# Substitutions in a minibinder against a Streptomyces helix-turn-helix protein

The target was a helix-turn-helix domain-containing protein from Streptomyces.

Target sequence: MTIAVEPAAPEYVWTANNALVFTPRGMPPASYPVLIHLLGRQEPGGRCLVTHGTLAAEIGITRSKVTRGLQHLAFARMVWKEGNGSYRLSPLIAGFRTPAEQLHAIGAMDDDDRFDHPDFQERYEHQIEQHEEEKRAKAAERQRRLEPPIDLATRRRT

Starting binder sequence: MDDDDDDDFEEFARLLANAYRVLKERFREERQRNPDEDDDKFEQRLSNLEQAFRQLRERFSEETGDSPRSRAFLEQVRAEIERAES

A model of the two together, with the target as the first chain:
């Protein structure tokens, strides 16, 4: 004689919201209404099918502020882009139909993608610094390609 | 143009509160389109949204610093949380 395995709806399906205590300081203010809008429109598992234009209209801010807000949520590892008009909330804060689904999704995360570390503030700041370094490196590379080339094969004696 | 001027605490506090209110209305509309959703699951989604809003509002208030407005706002949020949890 076995008792049914699936009890009434689990009380803690959304316990991932407790991980919001790891929200870093320094995010643009727009990150906050953007995040709450994503949390409120997510499909089970955290997928958000929405454009920047739709978010901007719903919140009442510019598209550029939505884009910057999303960028910093990605630096915080709370949200990342999965495709055009498709965003993913971290399993740490996403809603799931069952606790087992959430635990499975969390267990599949790379450690570098988790934001529930004591060092979350330093990790967020590091992402900003890496992004700015990448921008500077791309700008420097673009500048070198626009300059007349100095052939490092030493003029080829031609 | 200064698109990155985010110093207006009252403006973004209002936008965050408006976002929460709009999303509660959307949840009710989605419930009407999906009447098969269990009432307990719907209430759990609303509860999770409220918890997220409270946490983000508190973090946003901390971010805006030590102004008298920010401290008063944080005190109101703390008092409301304590009443809800009592």
């Amino acid at each position: 004689m076995t008792i049914a395995v699936e009890p009434a709806a689990p009380e803690y399906v959304w316990t991932a919201n407790n991980a919001l205590v790891f929200t870093p300081r320094g995010m643009p203010p727009a990150s906050y209404p953007v995040l709450i809008h994503l949390l409120g429109r997510q499909e089970p598992g955290g997928r958000c099918l929405v454009t920047h234009g739709t978010l901007a209209a719903e919140i009442g801010i510019t598209r550029s502020k939505v884009t910057r807000g999303l960028q910093h949520l990605a630096f915080a590892r709370m949200v990342w882009k999965e495709g055009n008009g498709s965003y993913r909330l971290s399993p740490l804060i996403a809603g799931f139909r069952t606790p087992a689904e959430q635990l499975h999704a969390i267990g599949a995360m790379d450690d570098d993608d988790r934001f529930d570390h004591p060092d979350f503030q330093e990790r967020y700041e590091h992402q900003i610094e890496q992004h700015e370094e990448e921008k500077r490196a791309k700008a420097a590379e673009r500048q070198r390609r626009l300059e007349p080339p100095i052939d490092l094969a030493t003029r080829r004696r031609t | 143009m200064d698109d990155d001027d985010d110093d207006d605490f009252e403006e973004f506090a209002r936008l965050l509160a408006n976002a929460y209110r709009v999303l509660k209305e959307r949840f009710r509309e989605e419930r009407q389109r999906n009447p098969d959703e269990d009432d307990d699951k719907f209430e759990q989604r609303l509860s999770n949204l409220e918890q997220a809003f409270r946490q983000l509002r508190e973090r946003f208030s901390e971010e805006t610093g030590d102004s008298p407005r920010s401290r008063a706002f944080l005190e109101q949020v703390r008092a409301e949380i304590e009443r809800a949890e009592s």

All structures and binding outcomes described here are computer predictions rather than measurements.

(1) Variant L49W/R59D was predicted to behave as a compromised binder relative to the starting design, which remained the incumbent. Both positions lay in binder helix 2. L49 had only grazed target I36, while R59 had packed against target T23 and hydrogen-bonded to its backbone, close to the like-charged target R25. The variant could not be placed reliably on the target, and the effects of the bulky tryptophan and the charge reversal could not be separated.

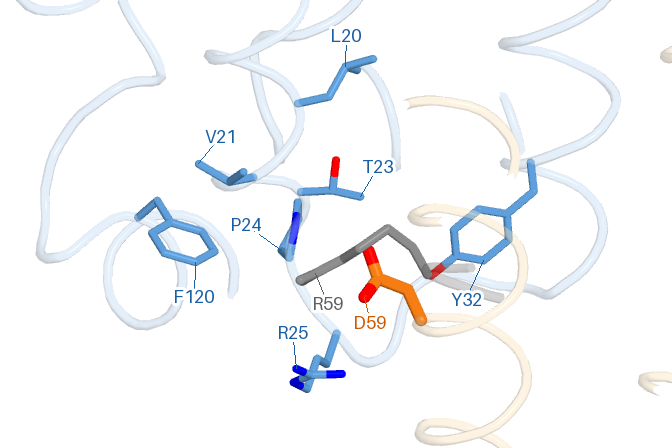
Binder substitution R59D near target T23, R25 and Y32, with the old side chain in gray, the new one in orange and target residues in blue. These views use one predicted model apiece and draw its polar contacts as dashes; the discussion ignores those that don't recur across predictions.

(2) Against the target, the R59L variant was predicted to perform worse than the incumbent and was discarded. Its binding mode was also uncertain. Leucine removed the positive charge near target R25, but its side chain cannot donate a hydrogen bond. The arginine's reach and its bond to the target backbone probably outweighed any repulsion.

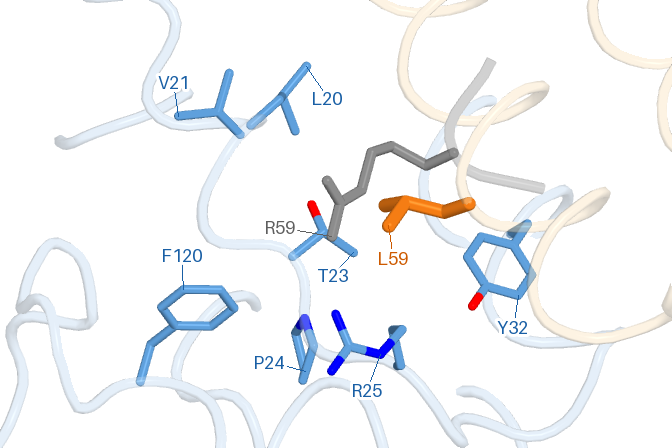
Binder substitution R59L near target T23, R25 and Y32.

(3) The R26M/A52G change was predicted to hurt binding and was not kept. R26, in binder helix 1, had formed a salt bridge with target E58 while lying near target R41. A52, in helix 2, had lightly touched target N17, L20, I36 and L39. No dependable pose emerged. Methionine cannot form a salt bridge and glycine tends to destabilize helices, so either substitution could have been responsible.

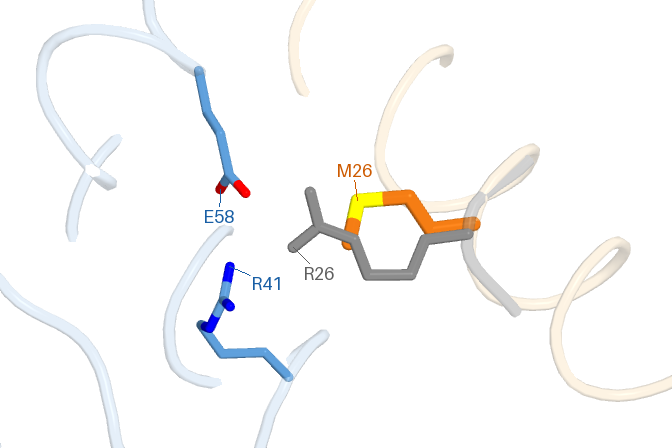
Binder substitution R26M near target R41 and E58, with the variant laid onto the earlier design's pose.

(4) Variant A19S/K41Q was modelled as an improved binder and became the incumbent. In binder helix 1, A19 had packed against target H37, and serine preserved that contact while adding a hydrogen bond to the same residue. Binder position 41, in helix 2, was marginal, skimming target A9 as lysine and target E11 as glutamine. Elsewhere, binder E11 gained a salt bridge with target K65, and binder F12 lost contact with target P29. The serine hydrogen bond was a plausible source of the gain, although neither substitution was tested alone.

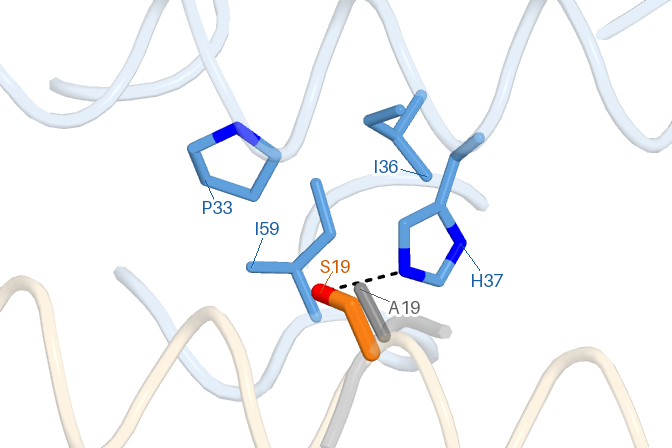
Binder substitution A19S near target P33, I36, H37 and I59.

(5) The L15K variant was predicted to outperform the incumbent and replaced it. L15, in binder helix 1, had rested against target P33 and I61. Lysine packed against target I59 and I61 and hydrogen-bonded to the backbone of target G60. Its hydrocarbon stem and polar tip appeared well suited to a site that combined nonpolar side chains with accessible backbone. Binder F12 also gained packing against target P29 and A30, and binder D7 replaced E11 as the salt-bridge partner of target K65.

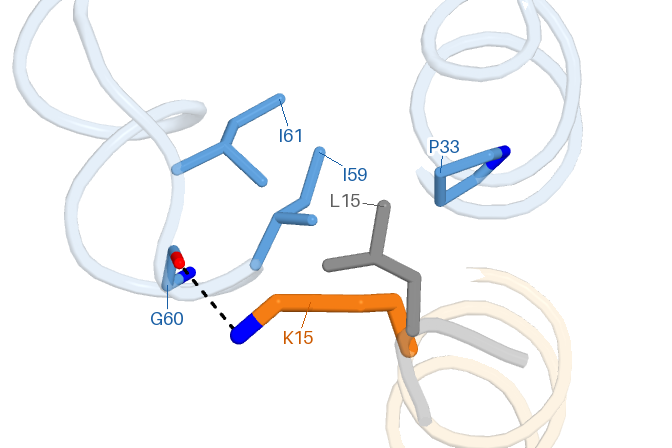
Binder substitution L15K near target P33, I59, G60 and I61.

(6) The F12D change was expected to weaken binding and was not adopted. The phenylalanine, in binder helix 1, had covered target P29, A30, I61 and K65. Aspartate formed a salt bridge with K65 and still touched P29, but gave up A30 and I61. The new charge pair apparently did not compensate for removing an aromatic ring from a largely nonpolar patch.

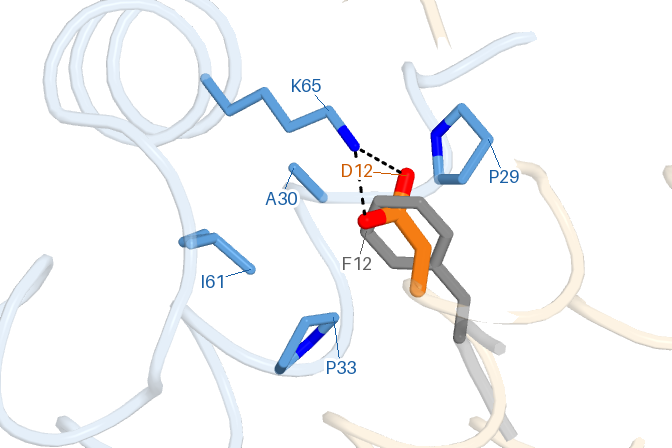
Binder substitution F12D near target P29, A30, I61 and K65.

(7) Variant D7M/L56I was predicted to be a severely compromised binder and was discarded. D7, in a binder loop, had contacted target P29 and paired with target K65. L56, in helix 2, had occupied a hydrophobic site formed by target L20, Y32, L35 and I36. The variant had no well-defined pose. Loss of the acidic group, a poor fit of the β-branched isoleucine, or both could have accounted for the result.

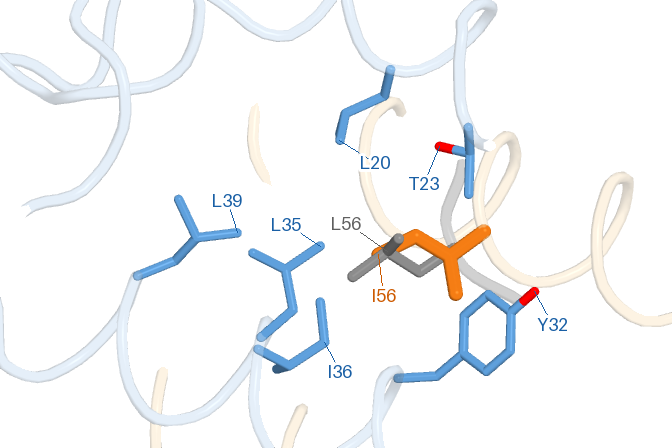
Binder substitution L56I near target L20, Y32, L35 and I36.

(8) The Q55L/R59Y variant was computed to perform far worse than the incumbent and was set aside. In binder helix 2, Q55 had hydrogen-bonded to the backbone of target N17 and packed against target L20. R59 had bonded to the backbone of target T23 and packed against T23 and Y32. The variant's placement was unresolved. Replacing two flexible hydrogen-bond donors may have left this stretch of target backbone without partners, but the individual contributions were unknown.

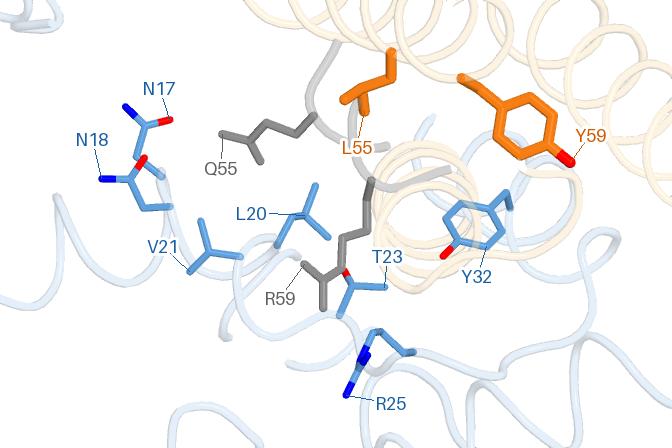
Binder substitutions Q55L and R59Y near target N17, L20, T23 and Y32, with the variant laid onto the earlier design's pose.

(9) The L49M change was predicted to hurt binding greatly, and leucine was retained. In the incumbent, L49 packed against target I36, whereas methionine made only glancing contact with target W14. The salt bridge from binder D7 to target K65 and the packing of binder S19 on target H37 also disappeared. The more flexible side chain may have seated helix 2 less well, although the contacts did not fully explain so large an effect.

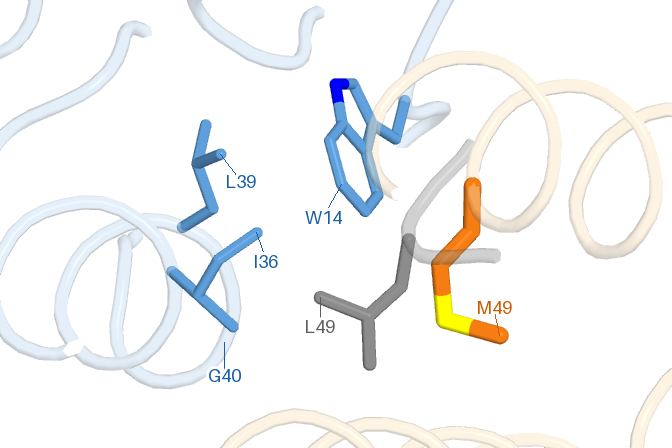
Binder substitution L49M near target W14, I36, L39 and G40.

(10) Variant R26K behaved in the prediction as a weaker binder and was not carried forward. Lysine remained near the like-charged target R41 but lost the arginine's salt bridge to target E58. As in the preceding variant, binder D7 no longer paired with target K65, and binder S19 no longer packed on target H37. Positive charge alone thus seemed insufficient at position 26, where the longer reach and broader head group of arginine may have mattered.

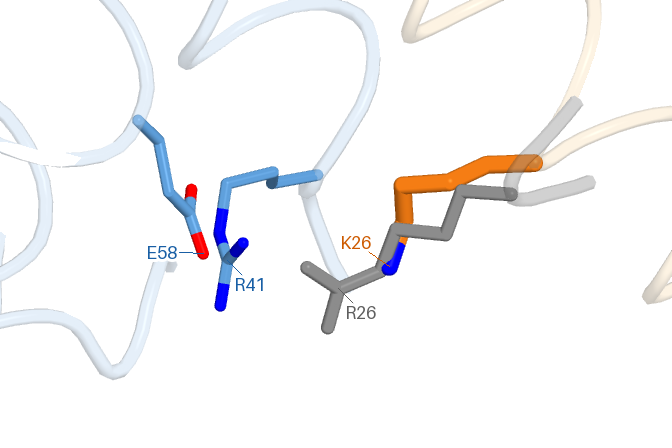
Binder substitution R26K near target R41 and E58.

(11) The L56Y variant was predicted to perform worse than the incumbent, which was kept. Tyrosine preserved the leucine's packing against target Y32, L35 and I36, and added hydrogen bonds to target T23 and the backbone of target L20. However, the binder shifted on the target, and target H37 lost both its hydrogen bond with binder S19 and its packing with binder L23. The larger ring probably gained local contacts at the expense of helix 1.

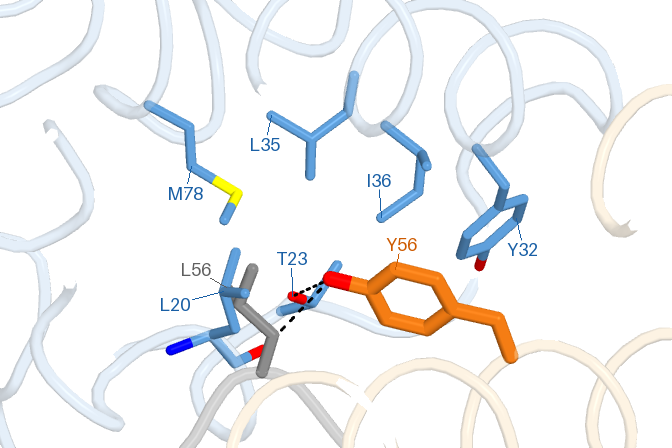
Binder substitution L56Y near target L20, T23, Y32, L35 and I36, with the old binder laid onto the new pose.

(12) The F60K change was predicted to be roughly neutral for binding and did not displace the incumbent. F60, in binder helix 2, had packed against target P29 and Y32, and lysine kept only Y32. The pose shifted, with binder F12 gaining target Y32, R69 gaining target V21 and R71 gaining target P118. These contacts may have offset the losses, which included the hydrogen bond from binder Q51 to target N17.

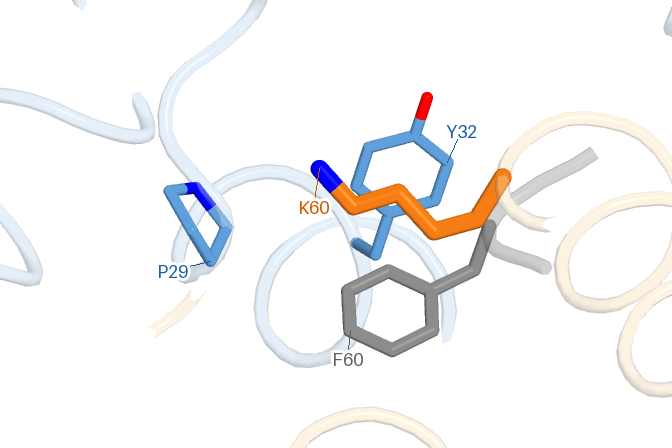
Binder substitution F60K near target P29 and Y32.

(13) Variant N18L/R26V was modelled as a much poorer binder and was discarded. Position 18, in binder helix 1, made no consistent contact with the target as either asparagine or leucine. Valine at position 26 lost the salt bridge to target E58 and formed no lasting contact in its place. Given the R26K result, removal of the arginine was the likelier cause, though a contribution from N18L could not be excluded.

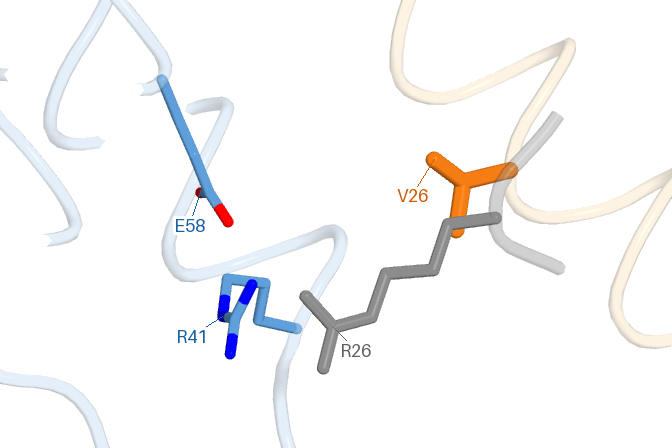
Binder substitution R26V near target R41 and E58.

(14) The F53M variant was predicted to perform far worse than the incumbent and was not kept. Both side chains at this helix 2 position only brushed target I36, so direct contacts did not explain the result. The pose shifted, which suggested that the phenylalanine might support the binder's own helix packing.

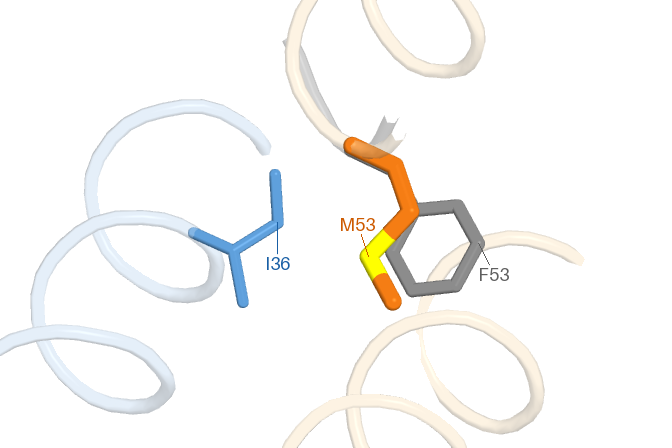
Binder substitution F53M near target I36.

(15) The L23E change was predicted to help binding greatly, and this variant became the incumbent. L23, in binder helix 1, had packed against target I36, H37 and G40. Glutamate kept all three contacts and added a hydrogen bond to target H37 and a salt bridge with target R41. Its carboxylate probably supplied the polar partner that leucine could not, beside an arginine that also lay close to binder R26. Binder K15 gained a hydrogen bond to the backbone of target I59, and S19 gained packing against target P33 and I36, while L49 lost contact with target I36.

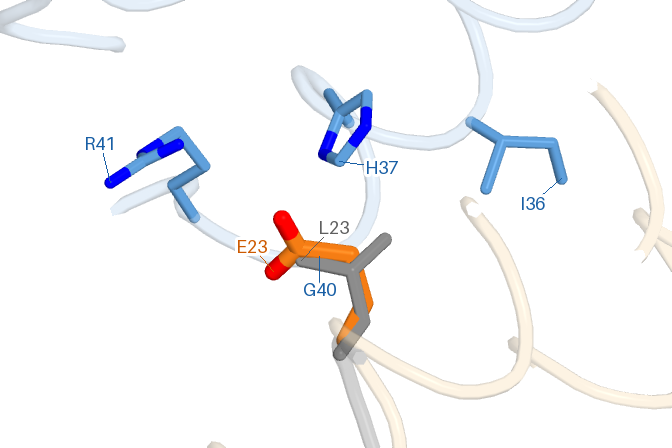
Binder substitution L23E near target I36, H37, G40 and R41.

The best design overall carried L15K/A19S/L23E/K41Q. It was predicted to bind far better than the starting design, and its interface was modelled with confidence.

Final binder sequence: MDDDDDDDFEEFARKLANSYRVEKERFREERQRNPDEDDDQFEQRLSNLEQAFRQLRERFSEETGDSPRSRAFLEQVRAEIERAES

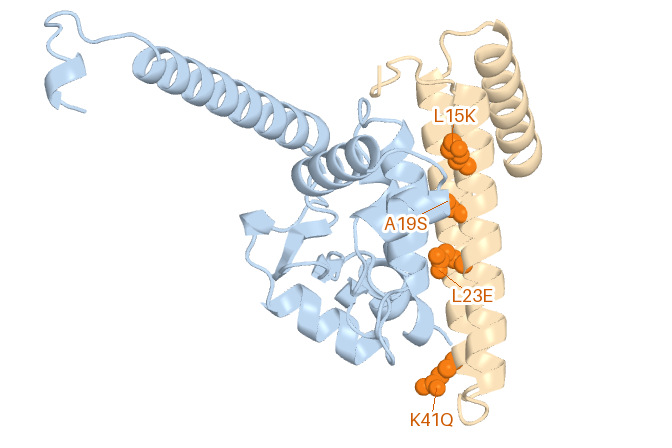
The final complex, with the target in pale blue, the binder in pale orange and the side chains that differ from the start as orange spheres.

For this target, the predictions favored polar side chains along binder helix 1 that could both pack and hydrogen-bond. These were lysine at position 15 for the backbone of target I59 and G60, serine at 19 for target H37 (tested only together with K41Q), and glutamate at 23 for target H37 and R41. Arginine was preferred at 26, although in the final design it packed against target R41 and no longer paired with E58.

The predictions also favored keeping the hydrophobic anchors, with F12 on target P29, A30 and I61, and L56 among target L20, Y32, L35 and I36. In binder helix 2, they supported retaining L49 and F53 despite their sparse target contacts, and R59 as a long hydrogen-bond donor to the backbone around target V21 and T23. Position 60 tolerated lysine without a predicted gain. The changes to avoid, by these predictions, were exchanging the ring at 12 for an acid, enlarging 56 to tyrosine, placing methionine at 49 or 53, and replacing the arginine at 26 or 59.